# Substitutions in a minibinder against intraflagellar transport protein 56

A phenylalanine in a loop of intraflagellar transport protein 56 marks the site considered here, forming an aromatic patch with nearby helical tyrosines. An 86-residue minibinder is modelled against this surface. All structures and outcomes below are computed, and none has been tested experimentally.

Target sequence: MTTGRQCMASTFFLMKQFEDVLLYLSSVKTYFPNDDAFNFNYAQAKAATGAYAEAEETFLLIQSEKVRSDYVYLSWLARCYIMNRKARLAWELYLKMETSAESFSLLQVIANDCYKMGQFYYSAKAFDVLERLDPNPEYWEGKRGACIGLFQMIIANLEPK

Starting binder: SPEEVHEDALEDPEAKAEIERIIADYRRRIARGDGDEEDINREFLDALARVLRSLGMKEGAVMVDLDGNFTILAKTEDGLSVNRFQ

In the starting complex, binder Met63, Leu73 and Leu80 surround that phenylalanine, target Phe32. Binder Val64 forms a backbone hydrogen bond with target Asn41, and binder Asp67 a salt bridge with target Lys66. Each mutant is built from and compared with the baseline, the best design so far, which is initially the starting binder.

## M57I/L73F

Binder Met57, in a loop, grazes target Phe13, while Leu73 on strand 2 rests against target Phe32. The mutant ranks worse and is dropped. It yields no reliable pose, so its contacts are unknown. A rigid ring at position 73 may crowd the aromatic patch, although M57I could also be responsible.

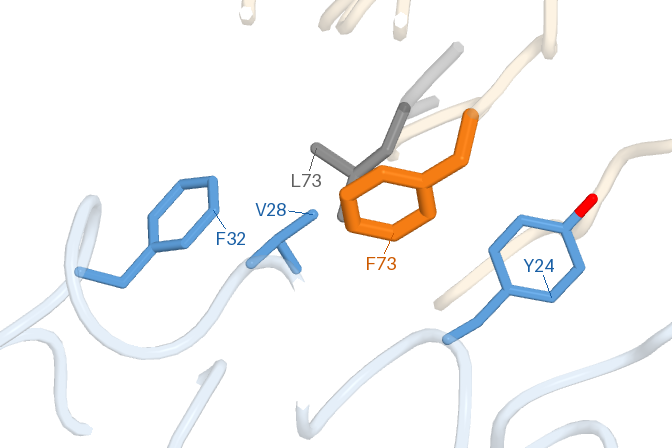
L73F beside target Tyr24, Val28 and Phe32, with the old side chain gray, the new one orange and target residues blue. Only one of the repeated predictions is pictured each time, with dashes for its possible hydrogen bonds; the text goes by what most predictions agree on, which may be fewer bonds.

## M57L/M63L/L73F

L73F is now paired with leucines at binder positions 57 and 63. Met63, on strand 1, contacts target Phe32, Phe38 and Asn41. The combination comes out behind in the prediction, without a dependable placement. Branched leucine may fit less well than flexible methionine, but the recurring L73F is also suspect.

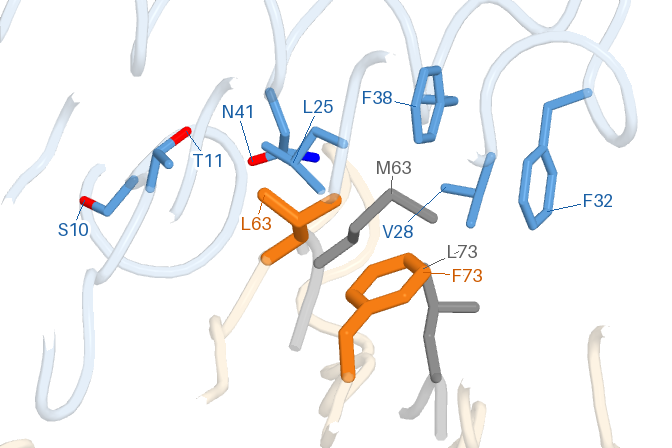
M63L and L73F near target Val28, Phe32, Phe38 and Asn41.

## A61F/V62N/V64L

Along binder strand 1, Ala61 meets target Tyr24, Val62 brushes target Ala9 and Ser10, and Val64 lies against target Gln6, Cys7 and Met8. This mutant is predicted to bind more weakly, and its pose is uncertain. Added bulk may obstruct the strand's approach, or asparagine, a poor strand former, may distort it.

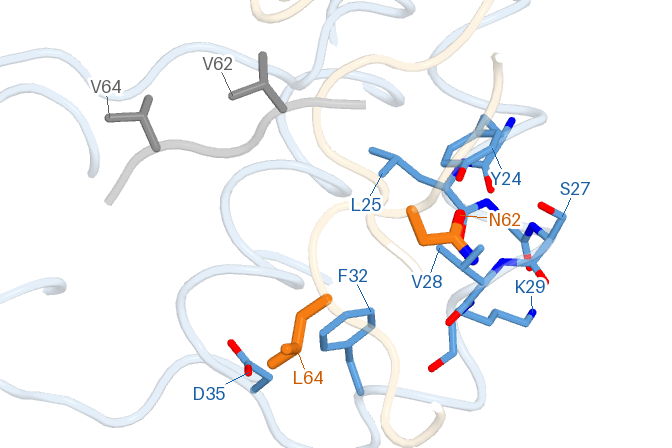
V64L and V62N, overlaid on the baseline pose, with target residues including Tyr24, Val28 and Phe32.

## I30S/A31Q

On binder helix 1, Ile30 only skims target Thr3 and Gly4, and Ala31 has no consistent partner. The ranking is essentially unchanged, so the baseline stays. Ser30 contacts target Arg5 and forms a backbone hydrogen bond with it, while Gln31 grazes target Thr2. Binder Glu3 loses its hydrogen bond to target Tyr31, perhaps offsetting these gains.

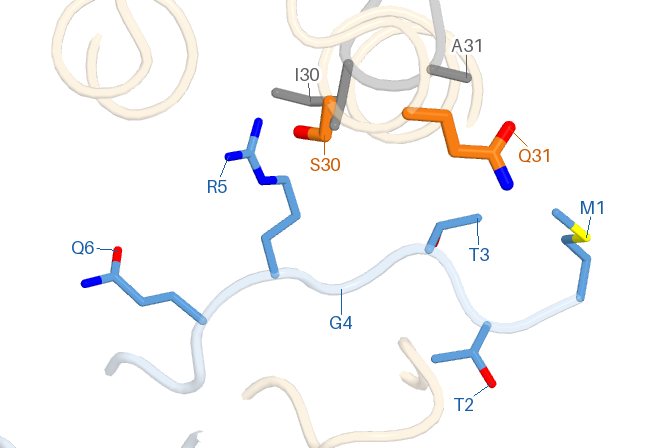
I30S and A31Q beside target Met1 through Gln6.

## E3F/L80Y

Binder Glu3, in a loop, lies against target Tyr31 and hydrogen-bonds to it; Leu80, on strand 3, covers target Val28, Tyr31 and Phe32. The mutant ranks worse and cannot be placed with confidence. Two new rings may be too much around Tyr31, though their effects cannot be separated.

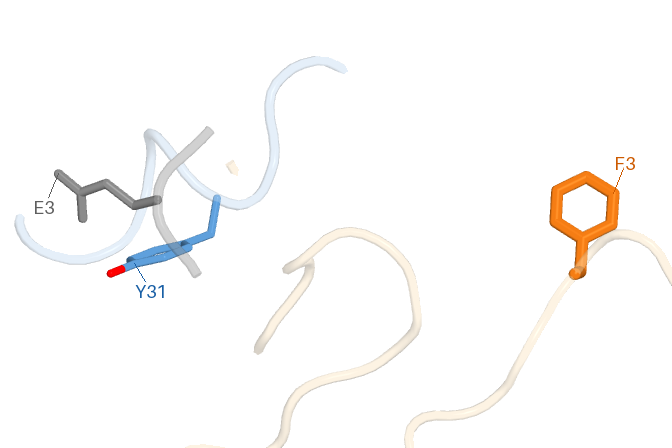
E3F, overlaid on the baseline pose, beside target Tyr31.

## K58I/M63D

Both positions lie on binder strand 1, where Lys58 scarcely reaches target Phe13 and Met63 nestles against target Phe32 and Phe38. Predicted binding is weaker, and no trustworthy pose emerges. Burying aspartate's charge against aromatic rings is a plausible cost, but K58I may contribute.

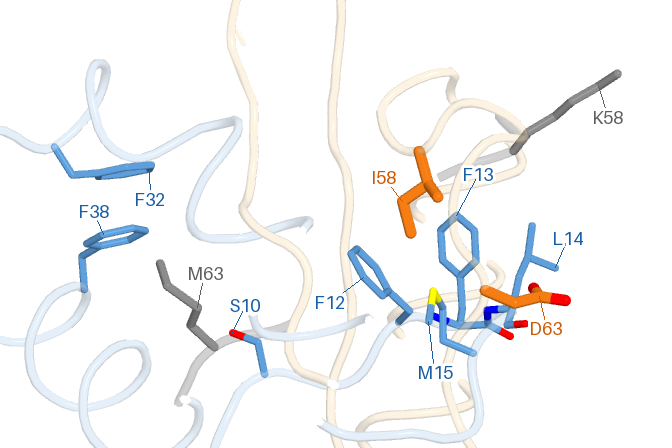
M63D and K58I, overlaid on the baseline pose, with target Phe13, Phe32 and Phe38.

## R53Y/D65Y

Binder Arg53, on helix 2, lightly touches target Phe13, and Asp65, on strand 1, brushes target Cys7 and Ala37. The double tyrosine mutant falls behind in the prediction. Its pose is unresolved, and the faint original contacts do not explain the loss.

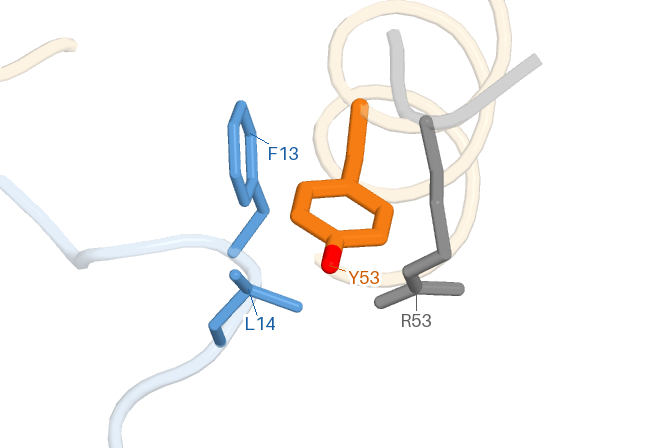
R53Y, overlaid on the baseline pose, near target Phe13 and Leu14.

## E3M/E4W/E59F

Binder Glu3 hydrogen-bonds to target Tyr31, Glu4 grazes the same ring, and Glu59 on strand 1 leans on target Tyr24. With all three made hydrophobic, the design ranks worse, leaving the starting binder as the baseline. No reliable complex shows why, but exposing large nonpolar groups in place of well-solvated charges may be unfavorable.

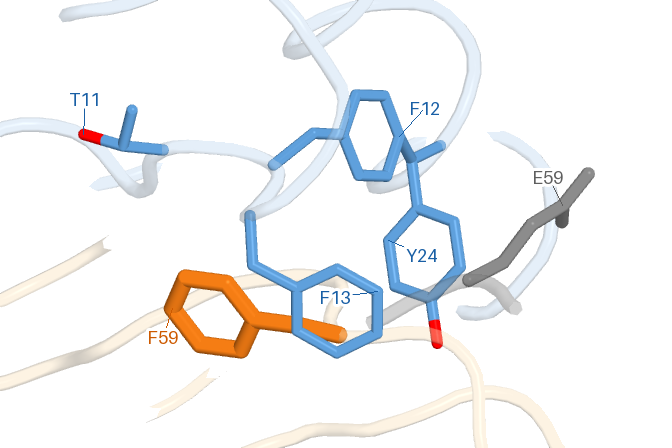
E59F, overlaid on the baseline pose, with target Thr11, Phe12, Phe13 and Tyr24.

## L45Q/L66V

Binder Leu45, on helix 2, has no persistent target contact, whereas loop residue Leu66 sits against target Cys7, Phe40, Val67 and Asp70. The mutant is predicted to bind far more tightly and becomes the baseline.

Gln45 now meets target Ser10. Val66 keeps target Phe40, Val67 and Asp70 as partners and adds a backbone hydrogen bond with target Arg5, while binder Lys75 gains packing against target Ser27. The shorter valine may seat the loop better, and glutamine may suit its polar neighbor; either could account for the gain.

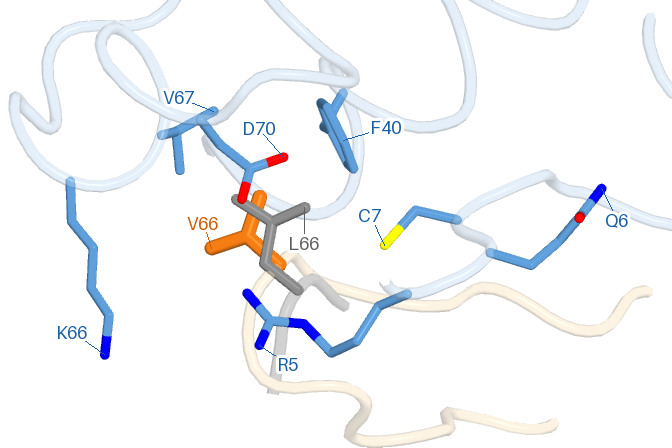
L66V among target Arg5, Cys7, Phe40, Val67 and Asp70.

## E3Y/V64T/L80P

In the new baseline, binder Glu3 rests on target Tyr31, Val64 touches target Cys7 and retains its backbone bond with target Asn41, and Leu80 spans target Val28, Tyr31 and Phe32. This mutant comes out ahead in the prediction, and all three substitutions are carried forward.

Tyr3 lies against target Thr30 and Tyr31, Thr64 keeps the backbone bond, and Pro80 preserves leucine's partners. Binder Val5 and Val82 now reach target Phe32, and Leu73 reaches target Tyr24, although Met63 loses target Leu25 and Lys75 loses target Ser27. Fuller coverage of the aromatic patch may explain the result. Compact proline might leave room that tyrosine did not in E3F/L80Y.

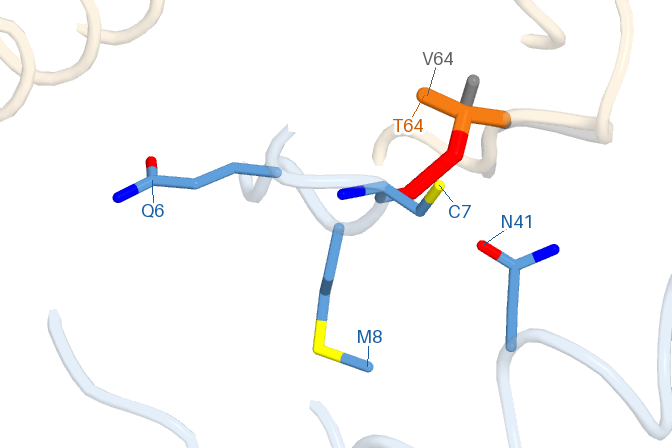
V64T with target Gln6, Cys7, Met8 and Asn41.

## F44E/A61E

Binder Phe44, on helix 2, makes only glancing contact with target Ala9, and Ala61 abuts target Tyr24. The mutant ranks far worse and is discarded. It has no credible pose. Glutamate may be too large and polar beside Tyr24, and losing Phe44 could weaken the binder's own fold.

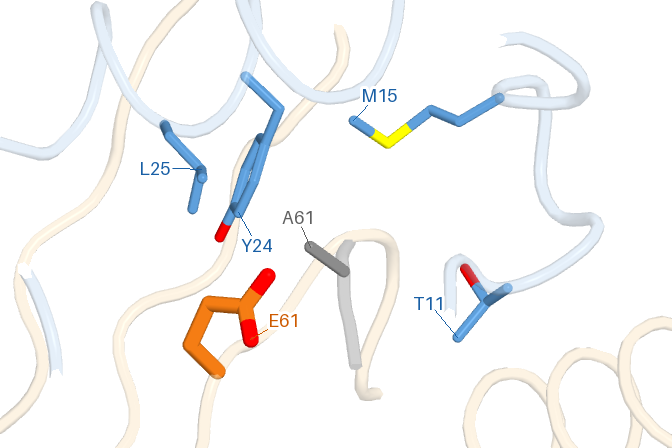
A61E, overlaid on the baseline pose, near target Thr11, Met15, Tyr24 and Leu25.

## D46E/T64I/D78W

Binder Asp46, on helix 2, has no steady partner, Thr64 makes the backbone bond with target Asn41, and loop residue Asp78 skims target Tyr31. Binding is predicted to be much weaker, so the baseline stands.

The pose shifts, and Ile64 instead contacts target Ala9 and pairs backbone to backbone with target Ser10. Neither Glu46 nor Trp78 engages the target steadily. Binder Val5 loses target Phe32, Val66 loses target Lys66, and Arg53 loses a hydrogen bond to the target Phe13 backbone. The larger residue at 64 may displace strand 1, consistent with the mutant containing V64L, though neither substitution is tested alone.

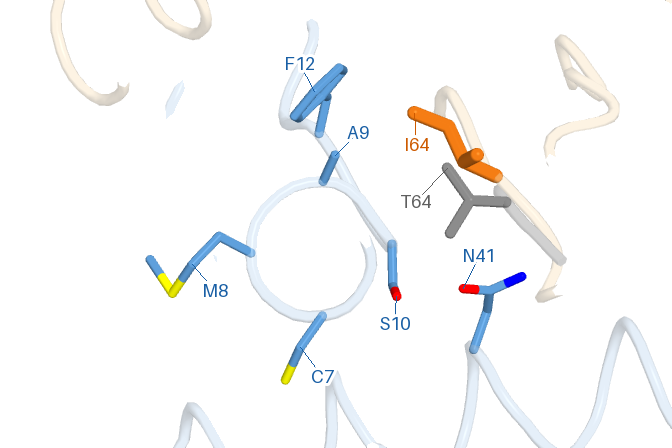
T64I with target Ala9, Ser10, Phe12 and Asn41.

## L52A/E59M/G60Y

Binder Leu52, on helix 2, presses on target Phe13. On strand 1, Glu59 contacts target Tyr24, and Gly60 brushes target Thr11, Phe13 and Tyr24. The mutant comes out far behind in the prediction and is not kept. The binder adopts a different pose, in which none of the new residues makes lasting contact. Trimming Leu52 and placing a ring where glycine stood may together disfavor the original fit.

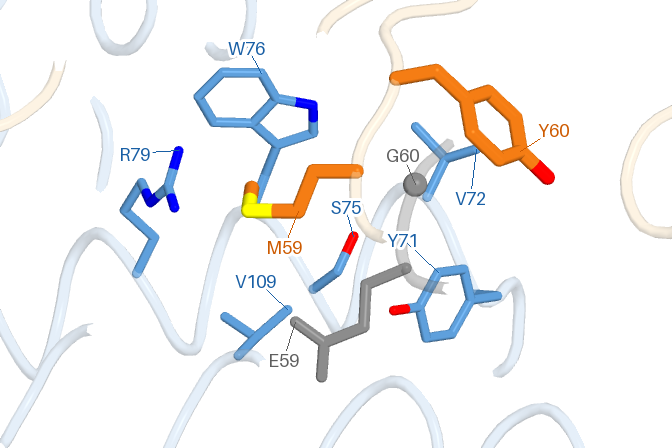
G60Y and E59M, with the baseline binder overlaid on the new pose, near target Tyr71, Trp76 and Arg79.

## E4P/E59L

Binder Glu4, in the N-terminal loop, hardly touches target Tyr31, while Glu59 lies against target Tyr24. The mutant ranks better and becomes the baseline.

Neither Pro4 nor Leu59 contacts the target consistently. In a shifted pose, binder Asn41 hydrogen-bonds to the target Thr11 backbone and binder Val62 meets target Phe12. Binder Val5 loses target Phe32, and Arg53 its bond to target Phe13. The benefit therefore seems indirect, perhaps arising from a stiffer loop or the removal of charge.

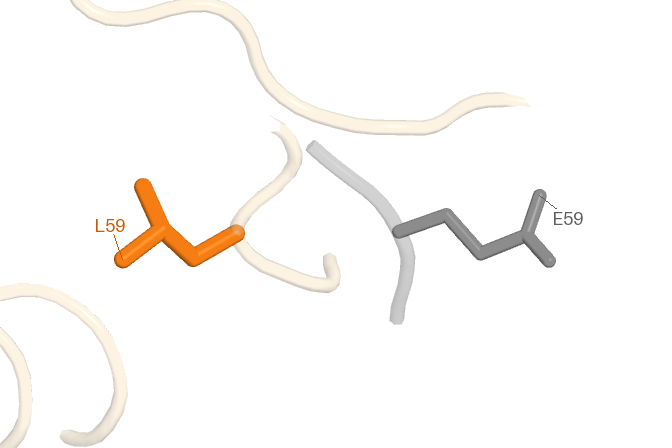
E59L, with the previous binder overlaid on the new pose and no target residue near enough to draw.

## Y26N/L73V

Binder Tyr26, on helix 1, grazes target Thr11, and Leu73 bridges target Tyr24 and Phe32. This mutant is predicted to bind far more weakly and is set aside. No dependable pose results. Valine may be too short to span the rings, or removing Tyr26 may disturb the binder's internal packing.

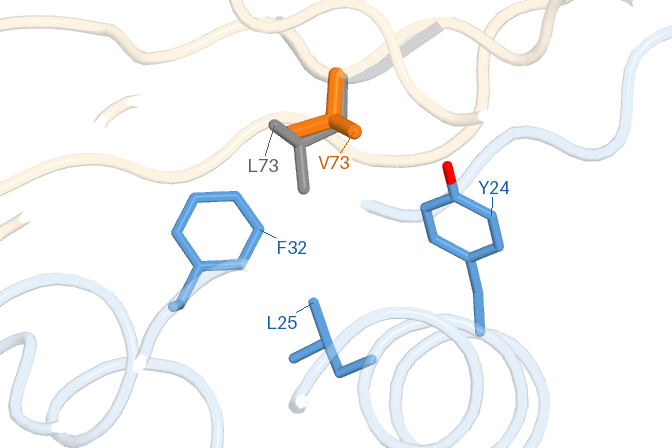
L73V beside target Tyr24, Leu25 and Phe32.

## E3Y/E4P/L45Q/E59L/V64T/L66V/L80P

The best design overall carries these seven substitutions. It ranks far better than the starting binder, and its interface is predicted with confidence.

Final binder: SPYPVHEDALEDPEAKAEIERIIADYRRRIARGDGDEEDINREFQDALARVLRSLGMKLGAVMTDVDGNFTILAKTEDGPSVNRFQ

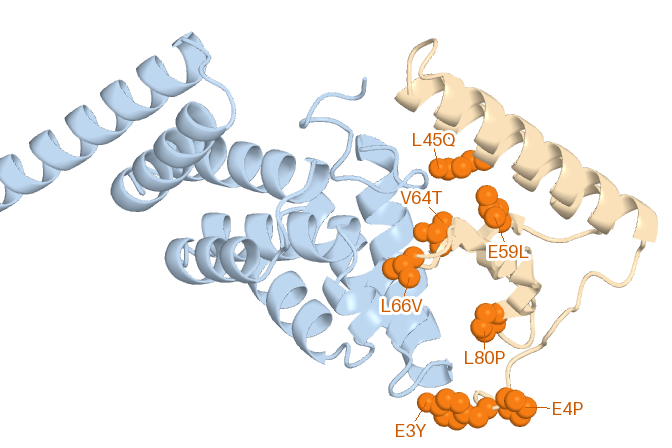
The final complex, with the target pale blue, the binder pale orange and side chains that differ from the start as orange spheres.

## What the predictions favor

The predictions favor mostly modest, nonpolar side chains over the target's aromatic patch. Binder Leu73, Pro80 and Val82 cover target Phe32; Tyr3, Val5 and Pro80 meet target Tyr31; Ala61, Leu73 and Lys75 flank target Tyr24; and flexible Met63 reaches target Phe38. Compact valines suit binder position 62, against target Phe12, and position 66, against target Phe40 and Val67.

Polar contacts complete the modelled interface. Binder Thr64 makes a backbone hydrogen bond with target Asn41, and Asp67 pairs with target Lys66. On binder helix 2, the amide residues Asn41 and Gln45 hydrogen-bond to the target Thr11 backbone and target Gln17, respectively.

Because every mutant combines substitutions, preferences at single positions remain inferences. With that caution, the predictions favor keeping binder position 61 small, 63 methionine, 73 leucine, and 64 and 80 compact. They argue against negative charge at 61 or 63 and against aromatic rings at 60, 61, 73 or 80.